Engineer: The target is a UspA domain-containing protein from Actinomycetes, possibly just one domain of it.

Target sequence: MVSRFELGTDGPGAIIVGVDGSETSLRAAAYAAGLARRQHTRVIVVYARSASSLLTLADHTGLATRAAVETHDAIEEQLRTELAKQARIWGVDASLEVRRGDPLTVLTEVARDVRADAVIVGSSQSRGHRIAGSLAVRLVRCGRWPVTVVP

Starting minibinder: GLELIASALVTDEYGDTKRLRFYRDENGNIKLAFTLGDDGDSLFIAEISDTEEIVRAFLESLRKVAEENPNYVIVERPDPDDPNVELLIIFPRQ

Here is the predicted structure of the unmutated complex.
């Protein structure tokens, strides 16, 4: 037999995991990596650079805007550093996607772009304000992907 | 060392929470710790040098923006990490 198979007709699947730099979200990423390794798929770690309209309206000098940018830059750098270390150890195809926008919009856009098999979030990301609902609930209401919440 | 001088916890209409803690260092420079989320485990410090006067003006502007919007509630209480510092809490009215 000389032919070589690609993984399925669509290629390897993808599992996405939303992170916000918290330890809970990093545990969710580790869970996602383990799942991806066992399923021979890739993991895409997703970080949304979100903003606050209240802080923006109040911020006449750019104080909060600069702090938000520096905070997002710091978290992004931490995620890139950790992912570089952990991907080698895990033996899994892992990448980081960083986009501007609220977490739901960013996660759904990435999930669509990569044809995600599943979306994973940490439990702290599932706690939303009562008016807005939790991120996990909003993802489930999309009805397009299996959603796993990691405690 | 760093001395905490002011604190705010702001939740917007989408449920996203930002925590701001303002510190003074030993040289008198002001730094801002800007944390994402409301549970405190996303802790990254963004360092910005501004005067304490600018920080106080920003917090007063934030209070005014929230007070002028009937959809928001303002609560003040001692900061859990330093009871000598007031924590300004802003969140949407249910």
């Amino acid at each position: 037999m000389v032919s070589r198979f690609e993984l399925g007709t669509d290629g390897p699947g993808a599992i996405i995991v939303g992170v916000d730099g918290s330890e809970t979200s990093l545990r969710a990423a580790a869970y996602a990596a383990g799942l991806a390794r066992r399923q021979h798929t890739r993991v895409i770690v997703v970080y949304a650079r979100s903003a606050s309209s209240l802080l923006t309206l109040a911020d006449h000098t750019g104080l909060a805007t600069r702090a938000a940018v520096e905070t997002h830059d710091a978290i992004e750098e931490q995620l890139r550093t950790e992912l570089a270390k952990q991907a080698r150890i895990w033996g899994v195809d892992a990448s980081l996607e960083v986009r501007r926008g609220d977490p739901l919009t960013v996660l759904t856009e990435v999930a669509r772009d990569v044809r995600a098999d599943a979306v994973i979030v940490g439990s702290s990301q599932s706690r939303g304000h009562r008016i807005a609902g939790s991120l996990a609930v909003r993802l489930v209401r999309c009805g397009r992907w299996p959603v796993t919440v990691v405690p | 060392g760093l001395e905490l001088i002011a604190s705010a916890l702001v939740t917007d209409e989408y449920g996203d929470t930002k925590r701001l803690r303002f510190y003074r260092d030993e040289n008198g420079n002001i730094k801002l710790a800007f944390t994402l989320g409301d549970d405190g485990d996303s802790l990254f410090i963004a360092e910005i040098s501004d005067t304490e006067e600018i920080v106080r003006a920003f917090l007063e502007s934030l209070r005014k923006v929230a007070e002028e919007n009937p959809n928001y509630v303002i609560v003040e209480r001692p900061d859990p990490d330093d009871p000598n510092v007031e924590l300004l809490i802003i969140f949407p009215r249910q």

Where does the binder sit?

Analyst: Mainly on a helical stretch of the target, with the nonpolar L54, L55, A58, L63 and A67 facing the binder's sheet and helix. Every structure and effect on binding here is a model's prediction, presumably a reasonable guess, but not a measurement.

Engineer: Each candidate makes substitutions in the baseline, the best binder so far. Take L36F, E47D and S61T. Binder L36 packs against target H72 and I75, E47 grazes E70, and S61 hydrogen-bonds to H60 and the A58 backbone. Can these be regarded as beneficial?

Analyst: No, they are predicted to be highly detrimental, with no reliable pose. A larger ring at 36 or an added methyl at 61 might crowd the interface, but the effects cannot be separated.

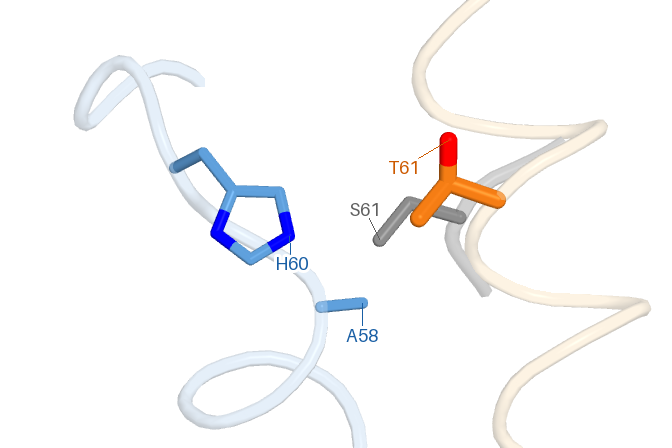
S61T laid onto the earlier pose near target A58 and H60, with the old side chain gray, the new one orange and target residues blue. Here and below, any dashes link polar atoms that lie close in one sampled model; the description keeps to bonds found in a majority of the models.

Engineer: Could you check whether A46V, I48V and Y72F give the target a stronger partner? Binder A46 rests on target A67, I48 skims L63 and A67, and Y72 meets L54.

Analyst: A far weaker one is predicted, and its placement is uncertain. Valine may be too bulky where two alanines meet, though either other change could matter.

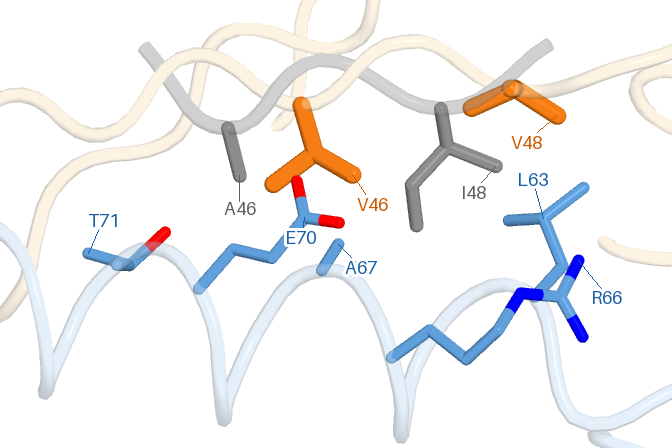
A46V and I48V laid onto the earlier pose near target L63, A67 and E70.

Engineer: Would L32Y, F58Y and V65Q be a step backward? Binder L32 touches target A67, F58 covers A58, D59, L63 and A64, and V65 meets L57 and A58.

Analyst: Yes, predicted binding worsens sharply, and no dependable complex emerges. All three put polar groups into largely nonpolar contacts, where shedding water is probably costly.

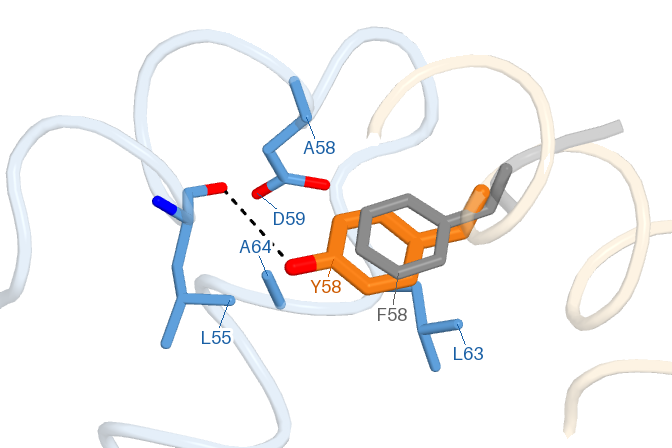
F58Y beside target A58, D59, L63 and A64.

Engineer: D41S and V65I: keep or toss? Binder D41 barely reaches target S22 and E23, while V65 lies against L57 and A58.

Analyst: Either, as predicted binding is about the same, so the baseline stays. S41 packs against target S22 and I65 keeps valine's partners, while binder S61 loses its bond to the A58 backbone. Small gains and losses may cancel.

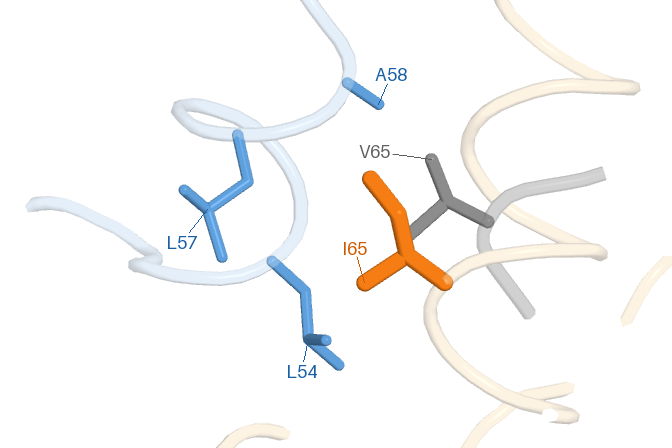
V65I beside target L54, L57 and A58.

Engineer: Evaluate D41A, L43G and F91Y: better, worse or equivalent? Binder D41 grazes target S22 and E23; L43 and F91, both in strands, have no steady contact.

Analyst: A better binder is predicted, and it becomes the baseline. Y91 packs against target H129, while A41 and G43 make only glancing contact. The backbones of binder E13 and Y14 gain hydrogen bonds to target R138 and S134, and binder S42 switches its bond from the S22 backbone to that of D20. Smaller side chains may let that region settle, but no single substitution earns the credit.

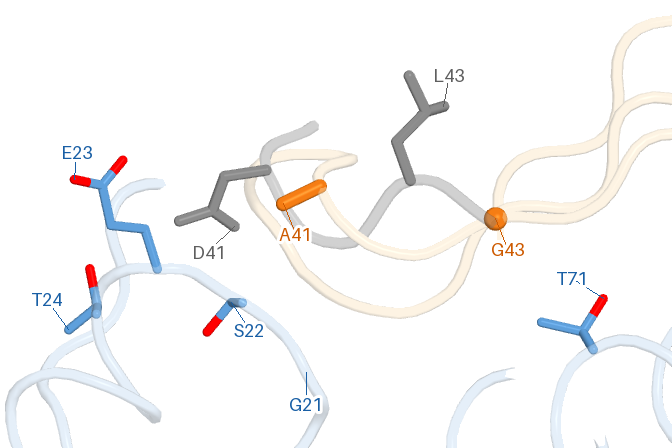
D41A and L43G near target G21, S22, E23 and T71.

Engineer: Up, down or flat: binding after F34I and I90L? Binder F34 spans target L55, A67, A68 and T71; I90 brushes L54.

Analyst: Far down in the prediction, without a trustworthy pose. Isoleucine probably cannot cover the surface a flat ring does, although I90L may contribute.

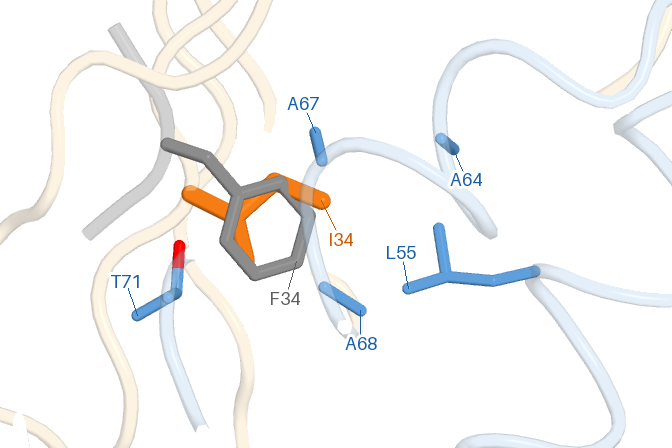
F34I beside target L55, A67, A68 and T71.

Engineer: Can F34R, F44I and Y91D be regarded as beneficial? Binder F34 covers that same patch, F44 lies on target E70 and T71, and Y91 on H129.

Analyst: No, they are predicted to be detrimental. The pose shifts, R34 retains only target T71, and I44 has no steady partner. D91 hydrogen-bonds to H129, which apparently cannot repay the lost aromatic packing.

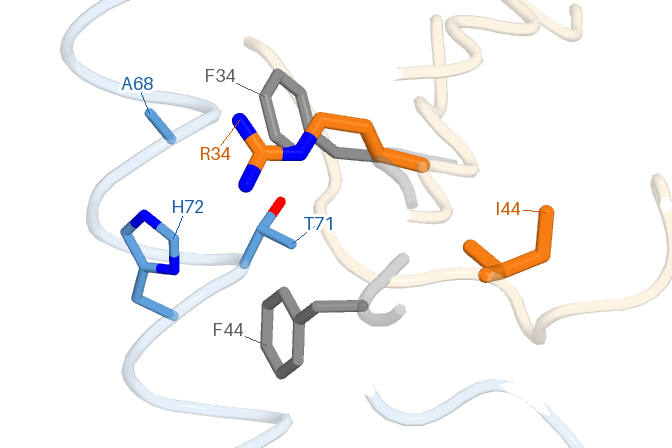
F34R and F44I near target A68, T71 and H72, with the old binder laid onto the new pose.

Engineer: Do G43S, L62F and Y91F give the target a stronger partner? Binder G43 grazes target T71, L62 sits against L54, L55 and A58, and Y91 against H129.

Analyst: No, a much weaker one is predicted. F62 trades target L54 for D59, S43 and F91 lack steady contacts, and the bonds to target R138, S134 and S50 from binder E13, Y14 and D16 vanish. The ring at 62 may fit poorly, or the hydroxyl at 91 may help seat the binder.

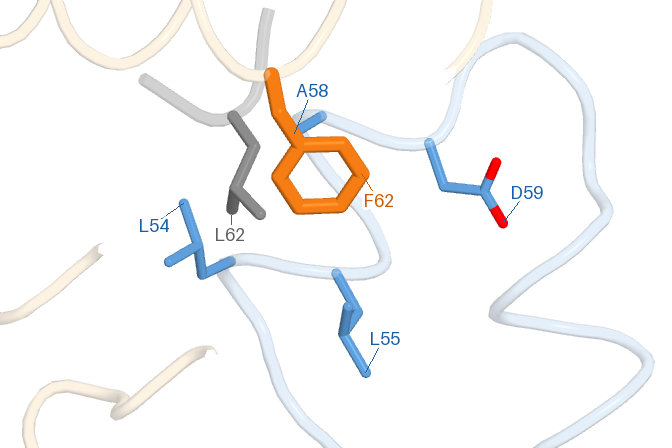
L62F beside target L54, L55, A58 and D59.

Engineer: Would E13D and Y72E be a step backward? Binder E13 bonds through its backbone to target R138, and Y72 packs against L54.

Analyst: Yes, a large one in the model, which cannot place the binder confidently. Aspartate retains the backbone group at 13, so a charge replacing the ring beside a leucine is the likelier culprit, though that is not isolated.

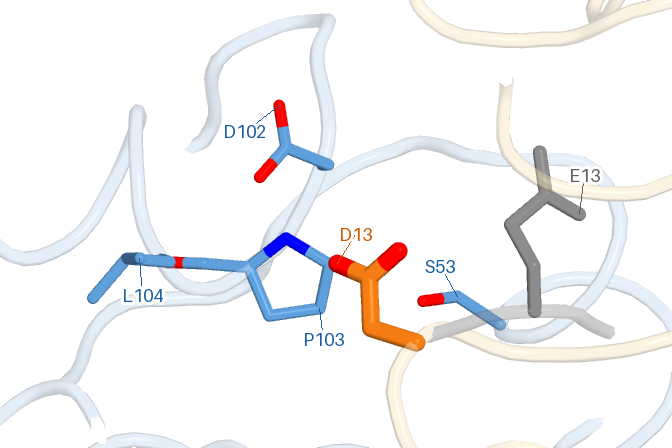
E13D near target S53, D102, P103 and L104.

Engineer: L32D and L36E: keep or toss? Binder L32 touches target A67, and L36 touches T71, H72 and I75.

Analyst: Toss; predicted binding worsens. E36 hydrogen-bonds to target H72, but it also lies against D20, and D32 comes close to E70. Each new acid thus faces a target acid, and repulsion probably compounds the loss of nonpolar packing.

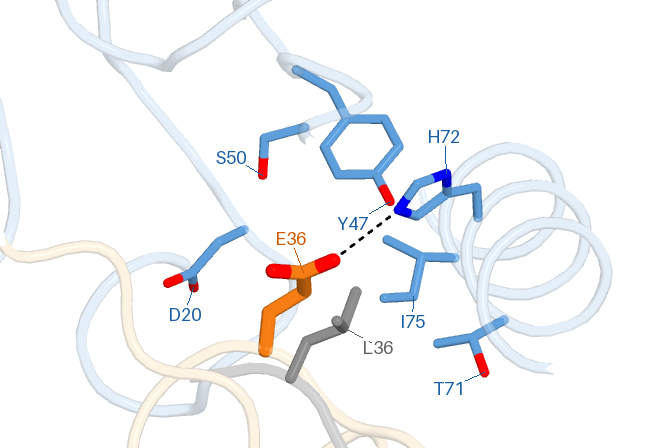
L36E among target D20, Y47, H72 and I75.

Engineer: Evaluate F34Y and D38E. Binder F34 contacts target L55, A67, A68 and T71, and D38, in a loop, hydrogen-bonds to S124.

Analyst: A better binder by prediction, so this is the new baseline. Y34 keeps target A67, A68 and T71, while E38 gives up the bond and only brushes H129. Binder V10 gains packing on target L55 and L36 on Y47, though Y14 loses its bond to S134. Retaining a ring probably preserves the fit, but these mixed changes do not clearly explain the gain.

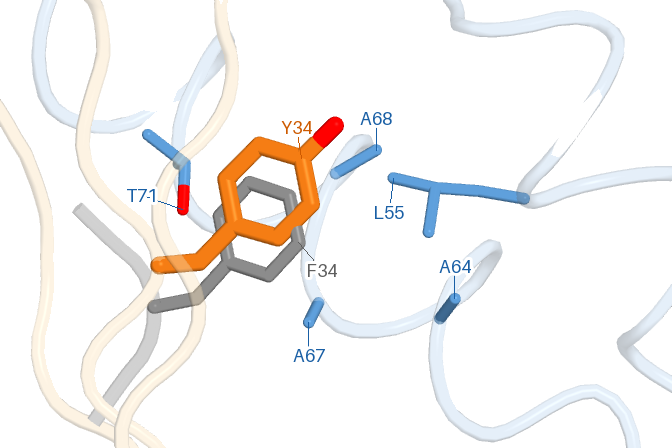
F34Y beside target L55, A67, A68 and T71.

Engineer: Up, down or flat after E13R and S42A? Binder E13 now barely reaches target R138; S42 bonds to the D20 backbone and packs against G21 and S22.

Analyst: Steeply down, the model predicts, with a different pose in which neither new residue holds a contact. Alanine lacks the hydroxyl that may anchor this loop, and arginine could be repelled by target R138.

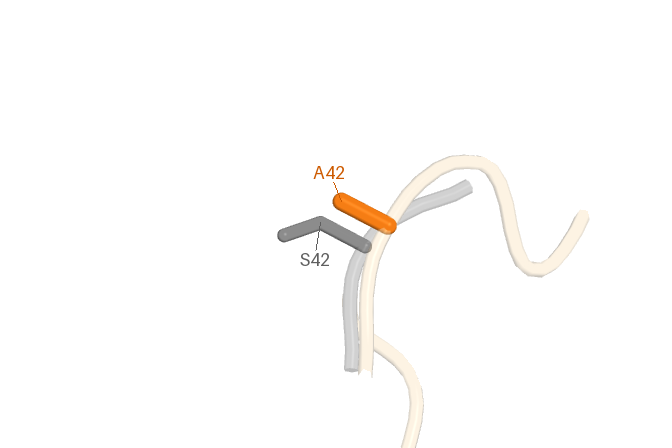
S42A with the old binder laid onto the new pose, and no target residue close enough to draw.

Engineer: Are I90L and P92V beneficial? Binder I90 only skims target L54, and P92 skims I131.

Analyst: No, the prediction is that they are detrimental. L90 packs against target L54 and V92 has no steady contact. Elsewhere, binder D50 loses target T61, L63 and its salt bridge with R66. Added packing on one side seems to come at the other's expense.

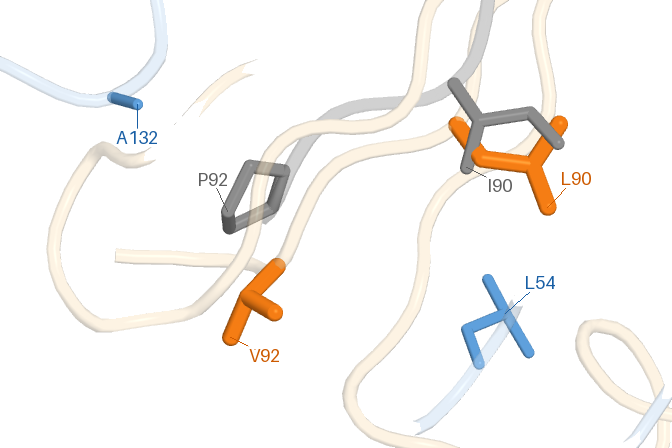
I90L and P92V near target L54 and A132.

Engineer: Could you check whether K18W and E38D make a stronger partner? Binder K18 hydrogen-bonds to target S50 and packs against L55; E38 grazes H129.

Analyst: A far weaker one is expected. W18 spreads over target S50, A51, S52 and L55 without the hydrogen bond, and D38 barely meets S124 and R127. Binder L36 loses target Y47 and I75, so the bulky ring may be propping the sheet away.

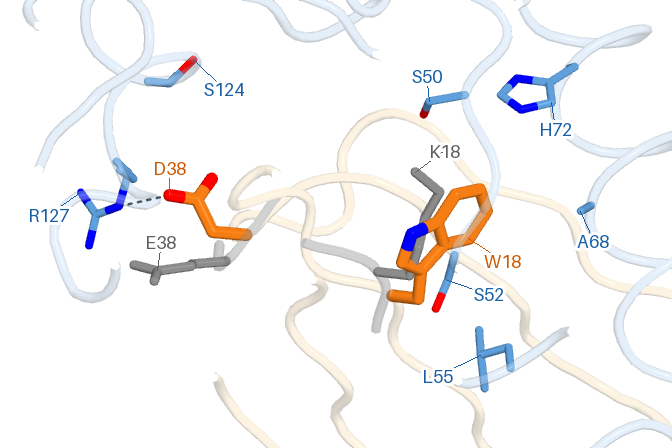
K18W and E38D near target S50, S52, L55, S124 and R127.

Engineer: Would D12L, F58V and L62R be a step backward? Binder D12 brushes target A51, F58 covers A58, D59 and A64, and L62 meets L54, L55 and A58.

Analyst: Yes, computed binding falls greatly and the pose is unresolved. Shrinking one helix contact while putting a charge among the target's leucines plausibly undoes the nonpolar core.

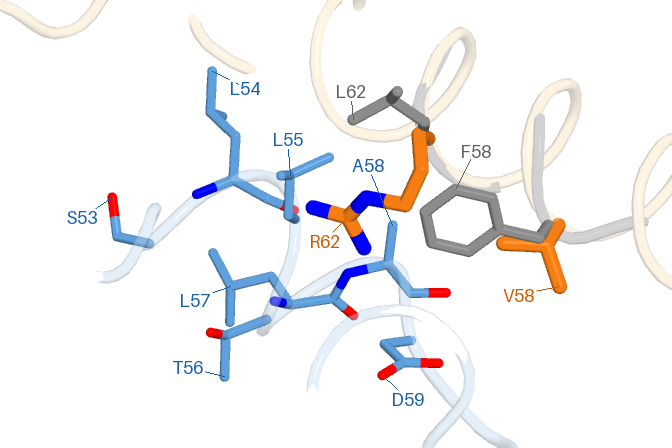
L62R and F58V laid onto the earlier pose near target L54, L55, A58 and D59.

Engineer: A41V, D50M and I54F: keep or toss? Binder A41 grazes target S22, and I54 packs against T61. D50 bonds to T61, touches L63 and forms the salt bridge with R66.

Analyst: Toss; predicted binding is much worse. The pose shifts, V41 has no steady contact, and F54 meets target L63, which M50 only brushes. Binder F22, L32 and Y34 each lose a contact. Methionine cannot replace the acid's polar links, which may help align the binder.

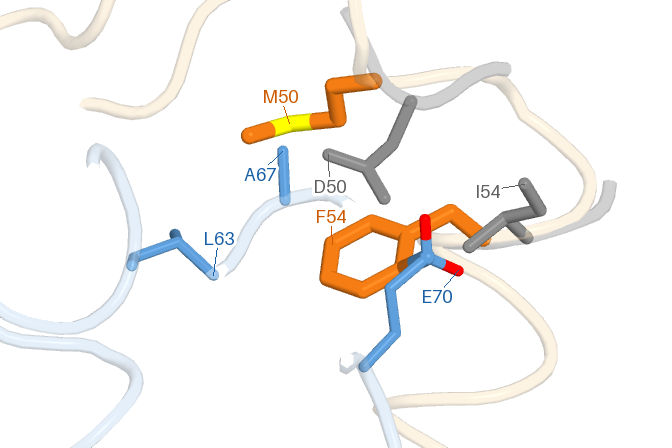
I54F and D50M near target L63, A67 and E70, with the old binder laid onto the new pose.

Engineer: Evaluate D16M, V55I and Y91S. Binder D16 bonds to target S50 and packs against P103, V55 has no steady partner, and Y91 now rests on I131.

Analyst: A worse binder is predicted. M16 merely grazes target D20 and S50, I55 grazes L63, and S91 grazes H129. Losing both a hydrogen bond and a ring's packing is the likely cost.

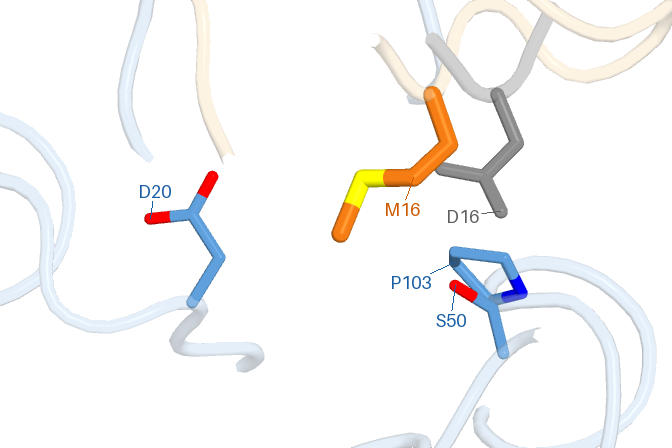
D16M near target D20, S50 and P103.

Engineer: Which design is best overall?

Analyst: The one carrying F34Y, D38E, D41A, L43G and F91Y. It is predicted to bind far better than the start, with a confidently modelled interface.

Final sequence: GLELIASALVTDEYGDTKRLRFYRDENGNIKLAYTLGEDGASGFIAEISDTEEIVRAFLESLRKVAEENPNYVIVERPDPDDPNVELLIIYPRQ

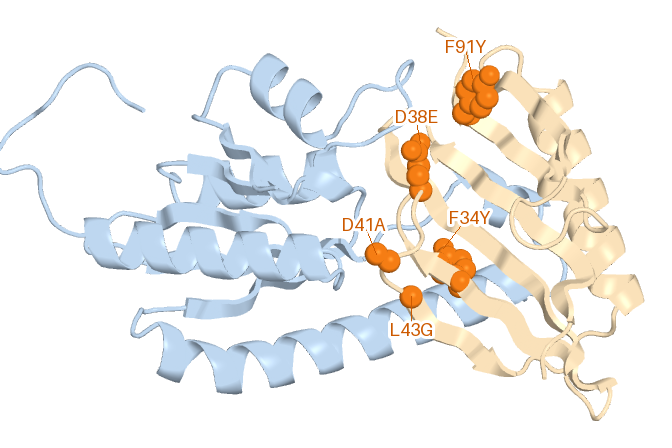
The final complex, with the target pale blue, the binder pale orange and side chains that differ from the start as orange spheres.

Engineer: What does this target want from a binder?

Analyst: The predictions favor a nonpolar center edged by polar anchors, though grouped substitutions make each position's role an inference. Binder V10, L20, L62, V65 and Y72 cover target L54, L55, L57 and A58. Rings suit binder positions 34, 44 and 58, along the target's helical stretch, and 91, beside I131. Leucines at 32 and 36 and a small alanine at 46 complete the sheet's face.

Around that center, the predictions favor binder D16 and K18 for target S50, S42 for the D20 backbone, D50 for T61 and R66, and S61 for H60 and the A58 backbone, with small residues at 41 and 43. They disfavor charges in the nonpolar patch, acids facing target D20 or E70, shrinking the contact rings, and trading polar anchors for greasy bulk.